# Mutating an antibody Fv against an acyl carrier protein

The most distinctive residue of the site was the serine of the Asp-Ser-Leu motif, where acyl carrier proteins attach their phosphopantetheine arm. The target was one such protein from Micromonosporaceae, possibly a single domain of it, and the binder was an antibody Fv. All structures and mutation effects were computed predictions, and none was measured.

Target sequence: MSTDELLALIAAGIADVTGRPAPALTVDADLAALGLDSLQALELVAWAEERLRVRVPDEELATIRSIGDLSGVLAARLPAGTP

Starting Fv: VH: QVQLPESGPRLVKPSETLSLTCSVSGESISSGSKLWTWIRQHPGKGLEWIGNILSIGRAIYSPSLKTRLTISIDTSKNQFYLRLNSATAADTAVYYCARGIRVGVDGQLKLHGMDVWGQGTTVTVSS VL: DIVMTQSPLSLPVTPGEPASISCRSSQSFVRSDGNSDLDWYLQKPGQSPQLLIYLASNRASGVPDRFSGSGSGTYFTLKISRVEAEDVGVYYCMQLLMALITFGQGTKVEIK

Folding the sequences together gives this model.
């Protein structure tokens, strides 16, 4: 899965979790600055885990502050050559 | 009025599974964004977080318990559950369930903390 | 892992006088919006815990205005401007980060 595809997935997740269209995302965009609280950030992680069929280890959840952090922990769980 | 009664066996033998139910009344367990939480308190000690679960079934576990711990949710029964395998006397405690919610603060939704707690249920692990 | 350290662990008080409890986090987790996910709870004798303060400084519904919270980063304070007899119990700070929860050890407040 490309970085652009993963960012598009995360944007869809933000829209689902917040009920509002996501703005254009950059990897350095901070989840809190996008208006997500800690519960919504976790909901976004869970939303993405379900669609990607992955599980972020609980101890890594606290490292997620930006879009880049989220995409990084998700990408690390994807199999090589994911279609 | 939301209430969170805990239930389950009050006496558990060593090596058996400690199993508790939190029954949510006064609202749907799946309504809104909520954090459903298990907390325990050993005799004469402070509060210890066990784990959480979201309404969508994503559980988060305390690192110290995660190898023995399962938290699950059944939205059709309006309940969430604690299972702690291989119980020992060190698991003797009062067990609470609690609800974390979001509230409006200065025009923004913020996590409110755990605003509703169950009454607690004492579980004793002994022969 | 985050460690939450409360001080003092025991606080004998005289009714009508102020009281102060501190909570120190081993890690700073101030959100980019400036908020700290730190709560204060009171457990009165024989009761379940109850929420007093959320997001470091916001009083929960029904909490008297003699309770106030402050602080950010790694150091937080709960103040009671005038202690009443009903305020006895154990006070806990709690930090929440992506649903990971850590309680302080508790501060027992009692009438001396």
């Amino acid at each position: 899965m490309s970085t652009d595809e993963l960012l598009a997935l995360i944007a869809a997740g933000i829209a689902d979790v917040t009920g509002r269209p996501a703005p254009a995302l950059t990897v350095d965009a901070d989840l809190a600055a996008l208006g997500l609280d800690s519960l919504q950030a976790l909901e976004l992680v869970a939303w993405a885990e379900e669609r990607l069929r992955v599980r972020v280890p609980d101890e890594e959840l606290a490292t997620i502050r930006s879009i880049g952090d989220l995409s990084g922990v998700l990408a690390a769980r994807l199999p090589a050559g994911t279609p | 009025q939301v209430q969170l009664p805990e239930s389950g066996p009050r006496l558990v033998k060593p090596s058996e599974t400690l199993s508790l139910t939190c029954s949510v009344s006064g609202e749907s367990i799946s309504s809104g964004s909520k954090l459903w939480t298990w907390i325990r308190q050993h005799p004469g000690k402070g509060l210890e977080w066990i784990g959480n679960i979201l309404s969508i079934g994503r559980a988060i576990y305390s690192p110290s318990l995660k190898t023995r711990l399962t938290i699950s949710i059944d939205t059709s029964k309006n309940q969430f559950y604690l299972r702690l395998n291989s119980a020992t006397a060190a698991d003797t405690a009062v067990y609470y369930c609690a609800r974390g919610i979001r509230v409006g603060v200065d025009g923004q939704l913020k996590l409110h903390g755990m605003d509703v707690w169950g009454q607690g249920t004492t579980v004793t692990v002994s022969s | 892992d985050i460690v939450m350290t409360q001080s003092p662990l025991s606080l004998p008080v005289t009714p009508g006088e102020p009281a102060s409890i501190s909570c120190r986090s081993s890690q700073s987790f101030v959100r980019s919006d400036g908020n700290s996910d730190l709560d204060w709870y009171l457990q009165k004798p024989g009761q379940s815990p109850q929420l007093l303060i959320y997001l470091a400084s916001n009083r929960a519904s029904g909490v008297p205005d003699r309770f106030s919270g402050s602080g950010s980063g790694t150091y937080f304070t709960l103040k009671i401007s005038r202690v009443e007899a009903e305020d006895v119990g154990v006070y806990y700070c709690m930090q929440l980060l992506m649903a990971l929860i850590t309680f302080g050890q508790g501060t027992k407040v009692e009438i001396k």

Numbering ran sequentially along each chain. Binder residues are marked HC (heavy chain) or LC (light chain), and unmarked residues belong to the target. Each design was built on the baseline, the best sequence up to that point.

## Design 1: HC R58Q with LC R31L, D33I and L97T

These four mutations gave a large predicted regression from the baseline. In CDR-H2, HC Arg58 had formed salt bridges with Glu49 and Asp58 and a hydrogen bond to the Val56 backbone. Glutamine lacks the charge for those bridges, just as leucine lacks the side-chain donor that LC Arg31 had offered the Leu36 backbone. The complex could not be modelled reliably, and no single mutation could be blamed.

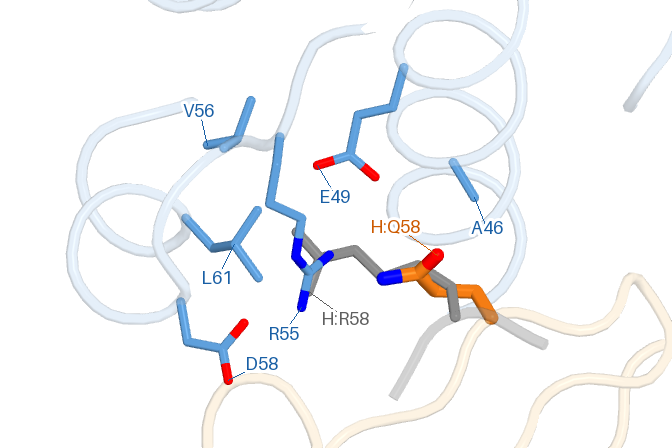
HC R58Q near Glu49, Val56 and Asp58, with the old side chain gray, the new one orange and target residues blue. Each close-up shows one of several predicted models, with close polar atoms joined by dashes; the description keeps to bonds found in a majority of the models.

## Design 2: HC R58E, I60Y and L109I with LC D33A

The predicted interface for this set was far worse than the baseline's, with no dependable pose. Glutamate would put a negative charge between Glu49 and Asp58. Tyrosine might also crowd the spot where HC Ile60 had rested against Leu42, Asp58 and Leu61.

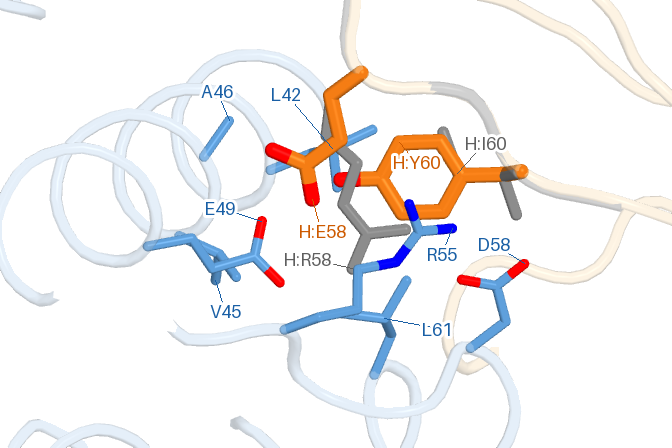
HC R58E and I60Y overlaid on the earlier pose, near Leu42, Glu49, Asp58 and Leu61.

## Design 3: HC A59Y and I60N with LC R31T and L100F

The affinity predicted for this combination trailed the baseline's by a wide margin. Polar HC Asn60 only grazed the largely hydrophobic patch that isoleucine had covered, LC Thr31 made no lasting contact, and HC Tyr61 lost its backbone hydrogen bond to Asp58. New packing by HC Tyr59 against Arg55, and by LC Phe100 against Asp58 and Leu61, apparently could not compensate.

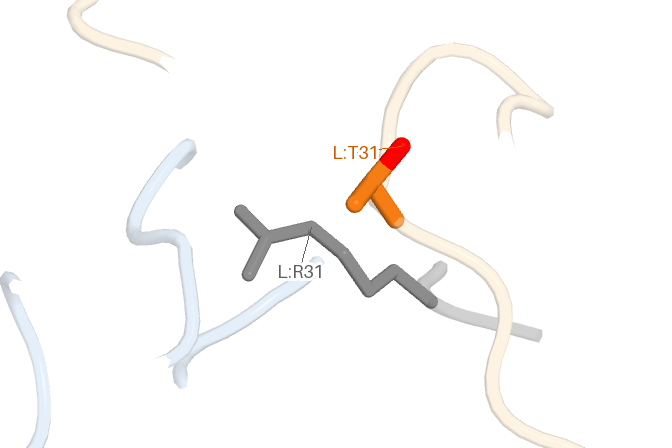
LC R31T, with the old binder overlaid on the new pose and no target residue near enough to draw.

## Design 4: HC R58M, I60R and Y61H with LC R31W

Against the baseline, this variant lost heavily on predicted affinity. HC Met58 lay against Leu42 and Ala46 but made none of arginine's polar bonds, and the backbone hydrogen bonds of HC residues 59 and 61 disappeared. Although HC Arg60 paired with Asp58 and LC Trp31 spread over the surface around Ser38, the disrupted CDR-H2 network probably mattered more.

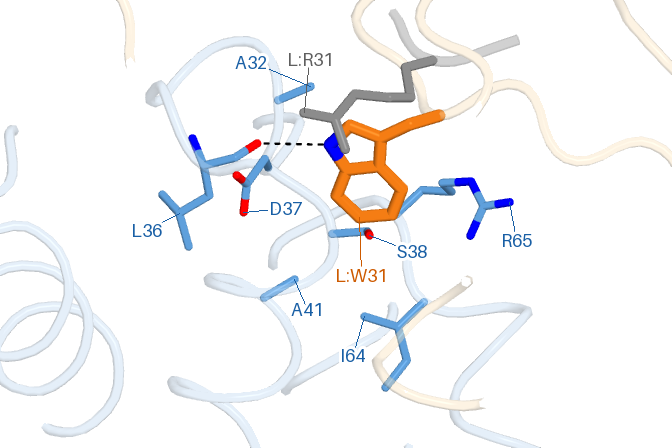
LC R31W near Ala32, Asp37, Ser38, Ala41 and Arg65.

## Design 5: HC I56W

Following HC I56W, predicted binding was reduced. Tryptophan kept isoleucine's contact with Ala46 and added Glu43, so the contacts did not explain the decline. The large ring may have fitted poorly against this helix.

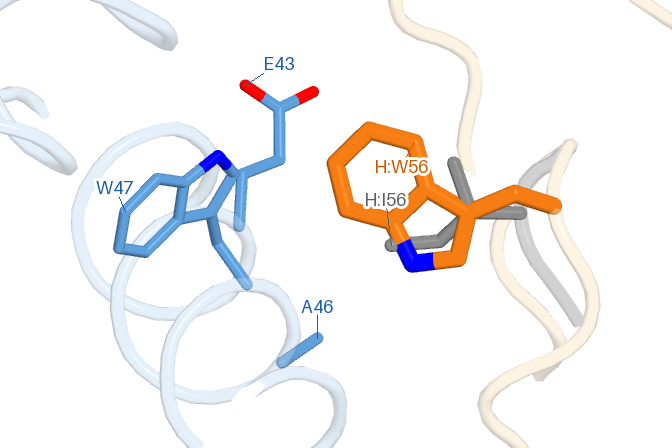
HC I56W near Glu43, Ala46 and Trp47.

## Design 6: HC I56V with LC S32L, L97G and L100R

These mutations brought essentially no predicted change, and the baseline stood. HC Val56 eased away from Ala46, LC Leu32 gave up serine's hydrogen bonds to Asp30 and Ala33, and LC Arg100 found no partner. LC Gly97 left Ala62, but LC Ala99 took over that contact and LC Met98 reached Ile64, perhaps balancing the losses.

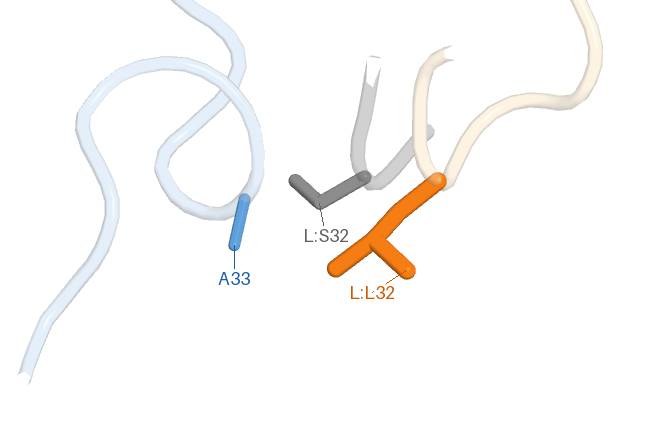
LC S32L near Ala33, with the old binder overlaid on the new pose.

## Design 7: HC L35A and R102S with LC L96Y and L97F

The modelled interface for this set was about equal to the baseline's, and the mutations were not kept. HC Ala35 lost most of its contact with Leu39, while LC Phe97 extended from Ala62 to Arg65. In CDR-H3, HC Ser102 replaced a salt bridge to Asp37 with a hydrogen bond, suggesting that a neutral donor could serve this aspartate.

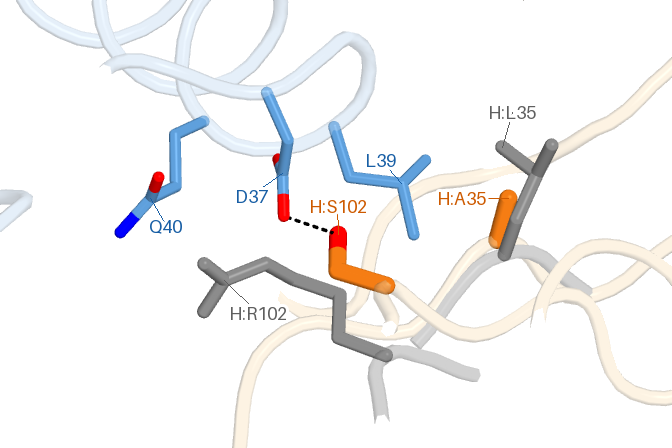
HC R102S and L35A near Asp37, Leu39 and Gln40.

## Design 8: HC L35N and L111F with LC R31M and D37M

The expected affinity of this combination fell short of the baseline's. Both HC replacements still touched Leu39. The LC methionines, however, removed the hydrogen bonds from LC Arg31 to Leu36 and from LC Asp37 to Ser38, and LC Ser32 lost its bond to Asp30. Stripping polar partners from this loop was a plausible cause, though none was isolated.

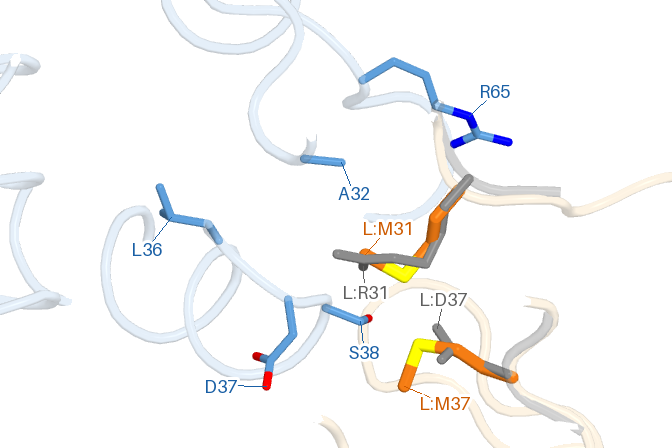
LC R31M and D37M near Leu36, Asp37 and Ser38.

## Design 9: HC R58G

Against the baseline, HC R58G lost badly on predicted affinity. Removing this one side chain was enough to leave the complex without a trustworthy pose. The arginine's reach to Glu49, Asp58 and the Val56 backbone appeared to anchor CDR-H2, although glycine may also have loosened the loop.

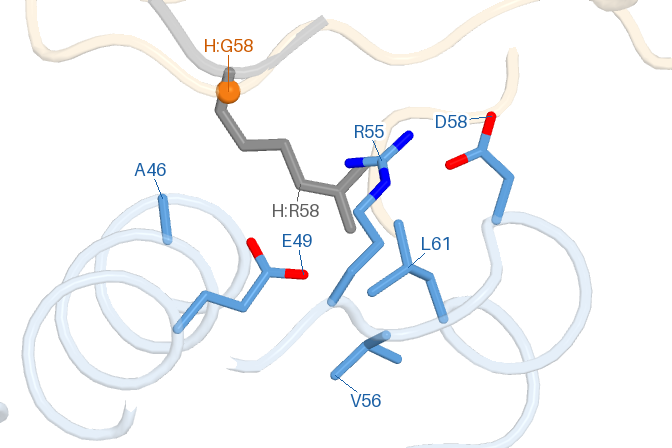
HC R58G near Glu49, Val56 and Asp58.

## Design 10: HC S33A, R58S and I60M with LC L96F

Following these mutations, predicted binding was sharply reduced, and the binder could not be placed with confidence. Alanine removed the hydroxyl through which HC Ser33 had bonded to Glu43. HC Ser58 was too short and uncharged to bridge Glu49 and Asp58, which alone might have accounted for the result.

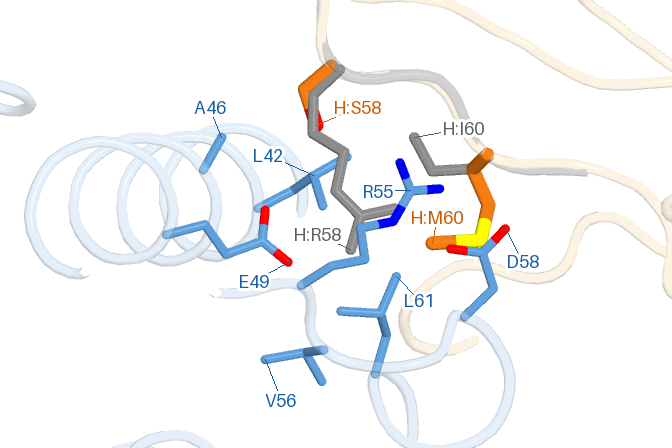
HC R58S and I60M overlaid on the earlier pose, near Leu42, Glu49, Asp58 and Leu61.

## Design 11: HC I60R

HC I60R was a predicted regression from the baseline. Arginine kept only the Leu61 contact, and the flanking HC Ala59 and HC Tyr61 lost their backbone hydrogen bonds to Arg55 and Asp58. A compact hydrophobic side chain seemed to seat this strand better than a long charged one, despite the acid nearby.

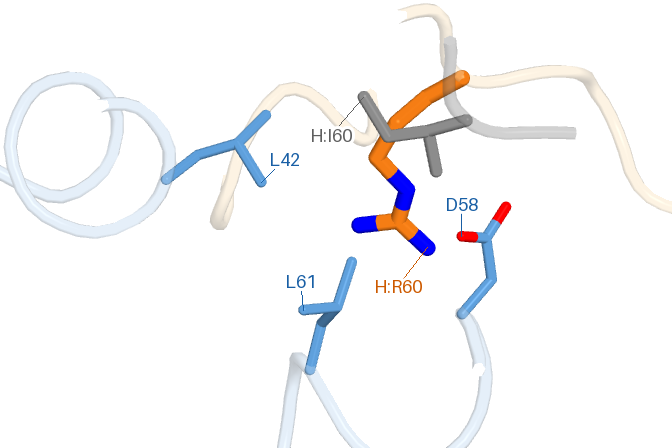
HC I60R near Leu42, Asp58 and Leu61.

## Design 12: HC R58D

The computed interface for HC R58D was much worse than the baseline's, and no reliable pose emerged. Aspartate removed arginine's salt bridges and would probably repel its former partners, Glu49 and Asp58.

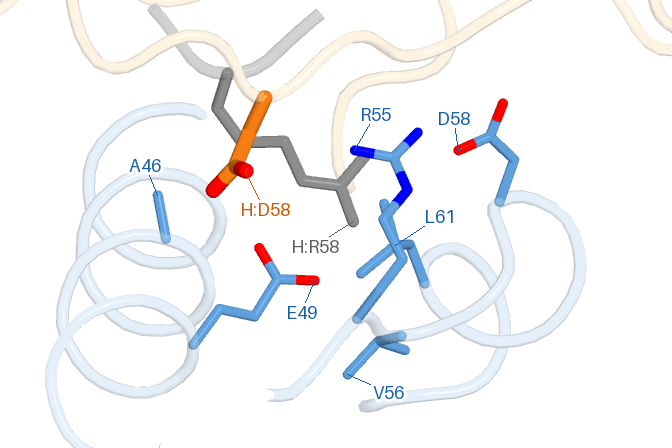
HC R58D near Glu49, Arg55 and Asp58.

## Design 13: LC R31Q

The affinity predicted for LC R31Q exceeded the baseline's, and this design became the new baseline. Glutamine gave up arginine's contacts with Ala32, Leu36 and Asp37 and only brushed Arg65. Elsewhere, HC Ile56 gained Glu43 and LC Met98 gained Ser38, while HC Leu35 left Leu39 and LC Ser32 lost its bond to Asp30.

These exchanges did not clearly explain the gain. Removing a positive charge near Arg65 might have helped, but earlier neutral replacements had all come in poorer combinations and could not confirm that.

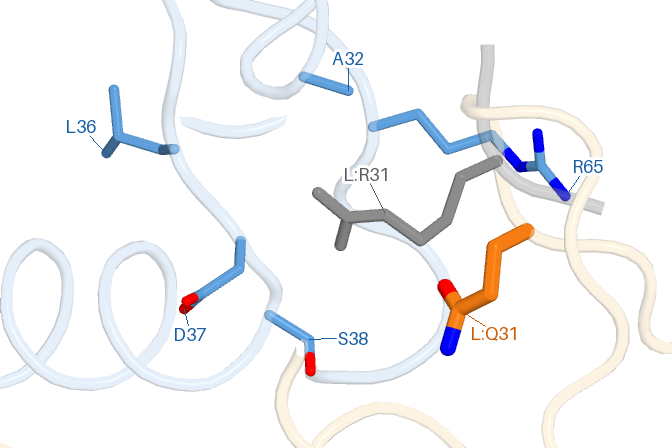
LC R31Q near Ala32, Leu36, Asp37 and Arg65.

## Design 14: HC R58F

Against the new baseline, HC R58F lost by a large margin on predicted affinity and gave no credible pose. Phenylalanine offered bulk without charge or a side-chain hydrogen-bond donor, suggesting that filling the space beside Ala46 was not enough.

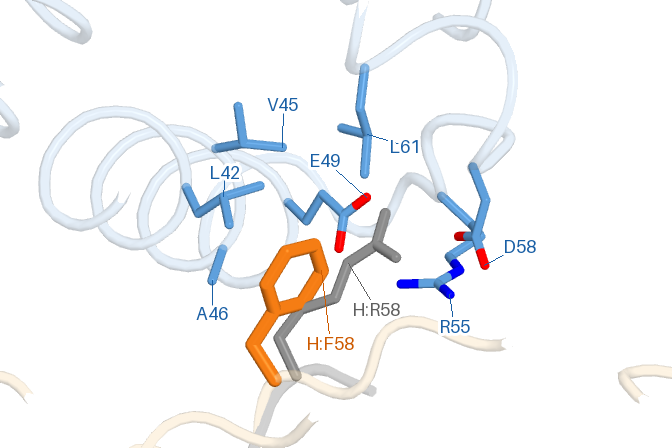
HC R58F near Ala46, Glu49 and Asp58.

## Design 15: HC I56K, R102S and L109S with LC D33N

Following these mutations, predicted binding was enhanced, and all four were carried forward. HC Leu109 had only skimmed Asp37, whereas HC Ser109 hydrogen-bonded to Asp37 and Gln40 and paired backbones with Gly35. HC Ser102 and the HC Lys110 backbone also bonded to Asp37. HC Lys56 left Glu43 and Ala46 for a faint contact with Asp16, and LC Asn33 remained peripheral.

Small polar side chains may have let CDR-H3 settle closer to the Asp37 loop, although no mutation was tested alone.

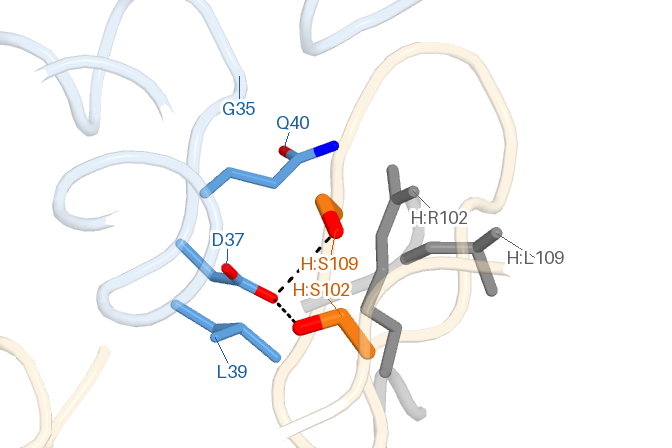
HC L109S and R102S near Gly35, Asp37 and Gln40, with the old binder overlaid on the new pose.

## Design 16: HC R58A and S109N with LC L96F and L100T

This set was a predicted regression from the updated baseline. HC Ala58 lost the salt bridges, HC Tyr61 lost its backbone bond to Asp58, and LC Thr100 left Ala62. HC Asn109 kept the bonds to Gly35 and Gln40 but exchanged the one to Asp37 for Arg20, while LC Phe96 met Ser38. The decline was milder than with other HC Arg58 replacements, possibly because CDR-H3 now held part of the interface.

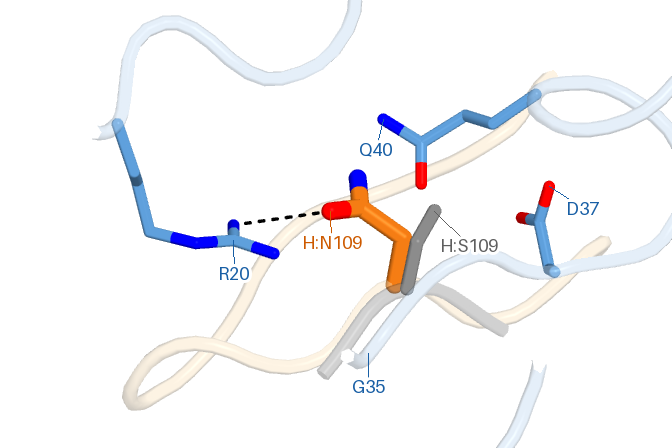
HC S109N near Arg20, Gly35, Asp37 and Gln40.

## Design 17: HC Y61R, G100D and G107P with LC S32F

The predicted interface for this combination was worse than the baseline's. The pose shifted, with LC Phe32 leaving Asp30 to lie across Ala32, Ser38, Ala41 and Arg65. HC Arg61 brought a like charge near Arg55, and neither glycine replacement held a contact. HC Ser109 lost its bonds to Gly35 and Asp37, so the added LC contacts may have come at the expense of CDR-H3.

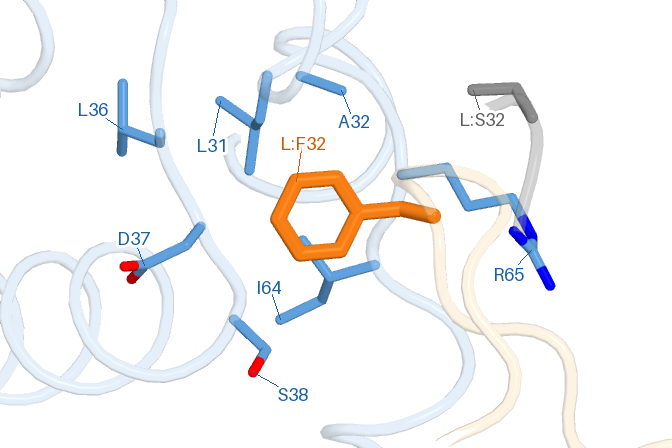
LC S32F near Ala32, Ser38 and Arg65, with the old binder overlaid on the new pose.

## Design 18: HC Q108L

The affinity predicted for HC Q108L roughly equalled the baseline's, and the mutation was not kept. Glutamine had lightly touched Ala32 and Gly35, and leucine only brushed Gly35. This side chain appeared to contribute little.

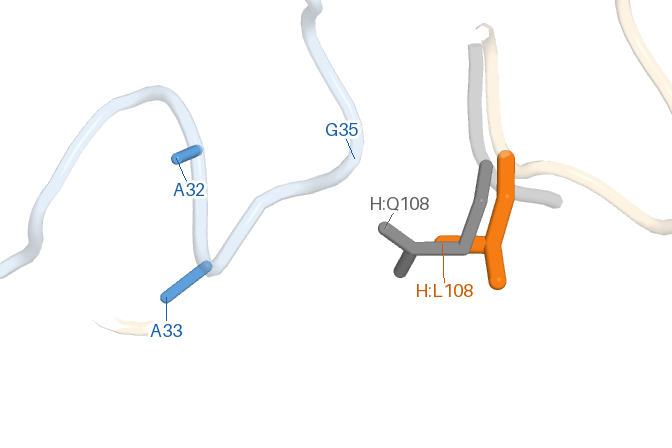
HC Q108L near Ala32, Ala33 and Gly35.

## The final design

Design 15 was the best overall, carrying LC R31Q and D33N with HC I56K, R102S and L109S. Its interface was confidently modelled, and its predicted binding was far better than that of the start. In this model, LC Gln31 rested against Ala32 and hydrogen-bonded to Ser38.

Final Fv: VH: QVQLPESGPRLVKPSETLSLTCSVSGESISSGSKLWTWIRQHPGKGLEWIGNILSKGRAIYSPSLKTRLTISIDTSKNQFYLRLNSATAADTAVYYCARGISVGVDGQSKLHGMDVWGQGTTVTVSS VL: DIVMTQSPLSLPVTPGEPASISCRSSQSFVQSNGNSDLDWYLQKPGQSPQLLIYLASNRASGVPDRFSGSGSGTYFTLKISRVEAEDVGVYYCMQLLMALITFGQGTKVEIK

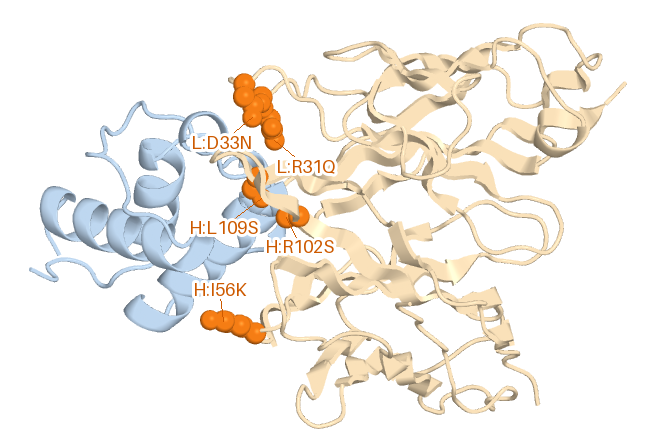
The final complex, with the target pale blue, the binder pale orange and the changed side chains as orange spheres.

## What the predictions favored

Above all, the predictions favored arginine at HC 58, bridging Glu49 and Asp58 and bonding to the Val56 backbone. They also favored a compact hydrophobic residue, isoleucine, at HC 60 against Leu42 and Leu61, flanked by backbone hydrogen bonds to Arg55 and Asp58.

Around Gly35, Asp37 and Gln40, the best design used small hydrogen-bonding residues, the serines at HC 102 and 109, which were adopted as part of a group. Near Ser38, glutamine was preferred to arginine at LC 31. Supporting contacts came from HC Leu35 and HC Leu111 on Leu39, LC Met98 on Leu42 and Leu61, HC Ser33 bonding to Glu43, and LC Asp37 bonding to Ser38.

The predictions argued against every replacement tried for HC Arg58, against arginine at HC 60, and against tryptophan at HC 56. Bulky aromatics in CDR-L1 added contacts, but appeared only in combinations predicted to bind less well.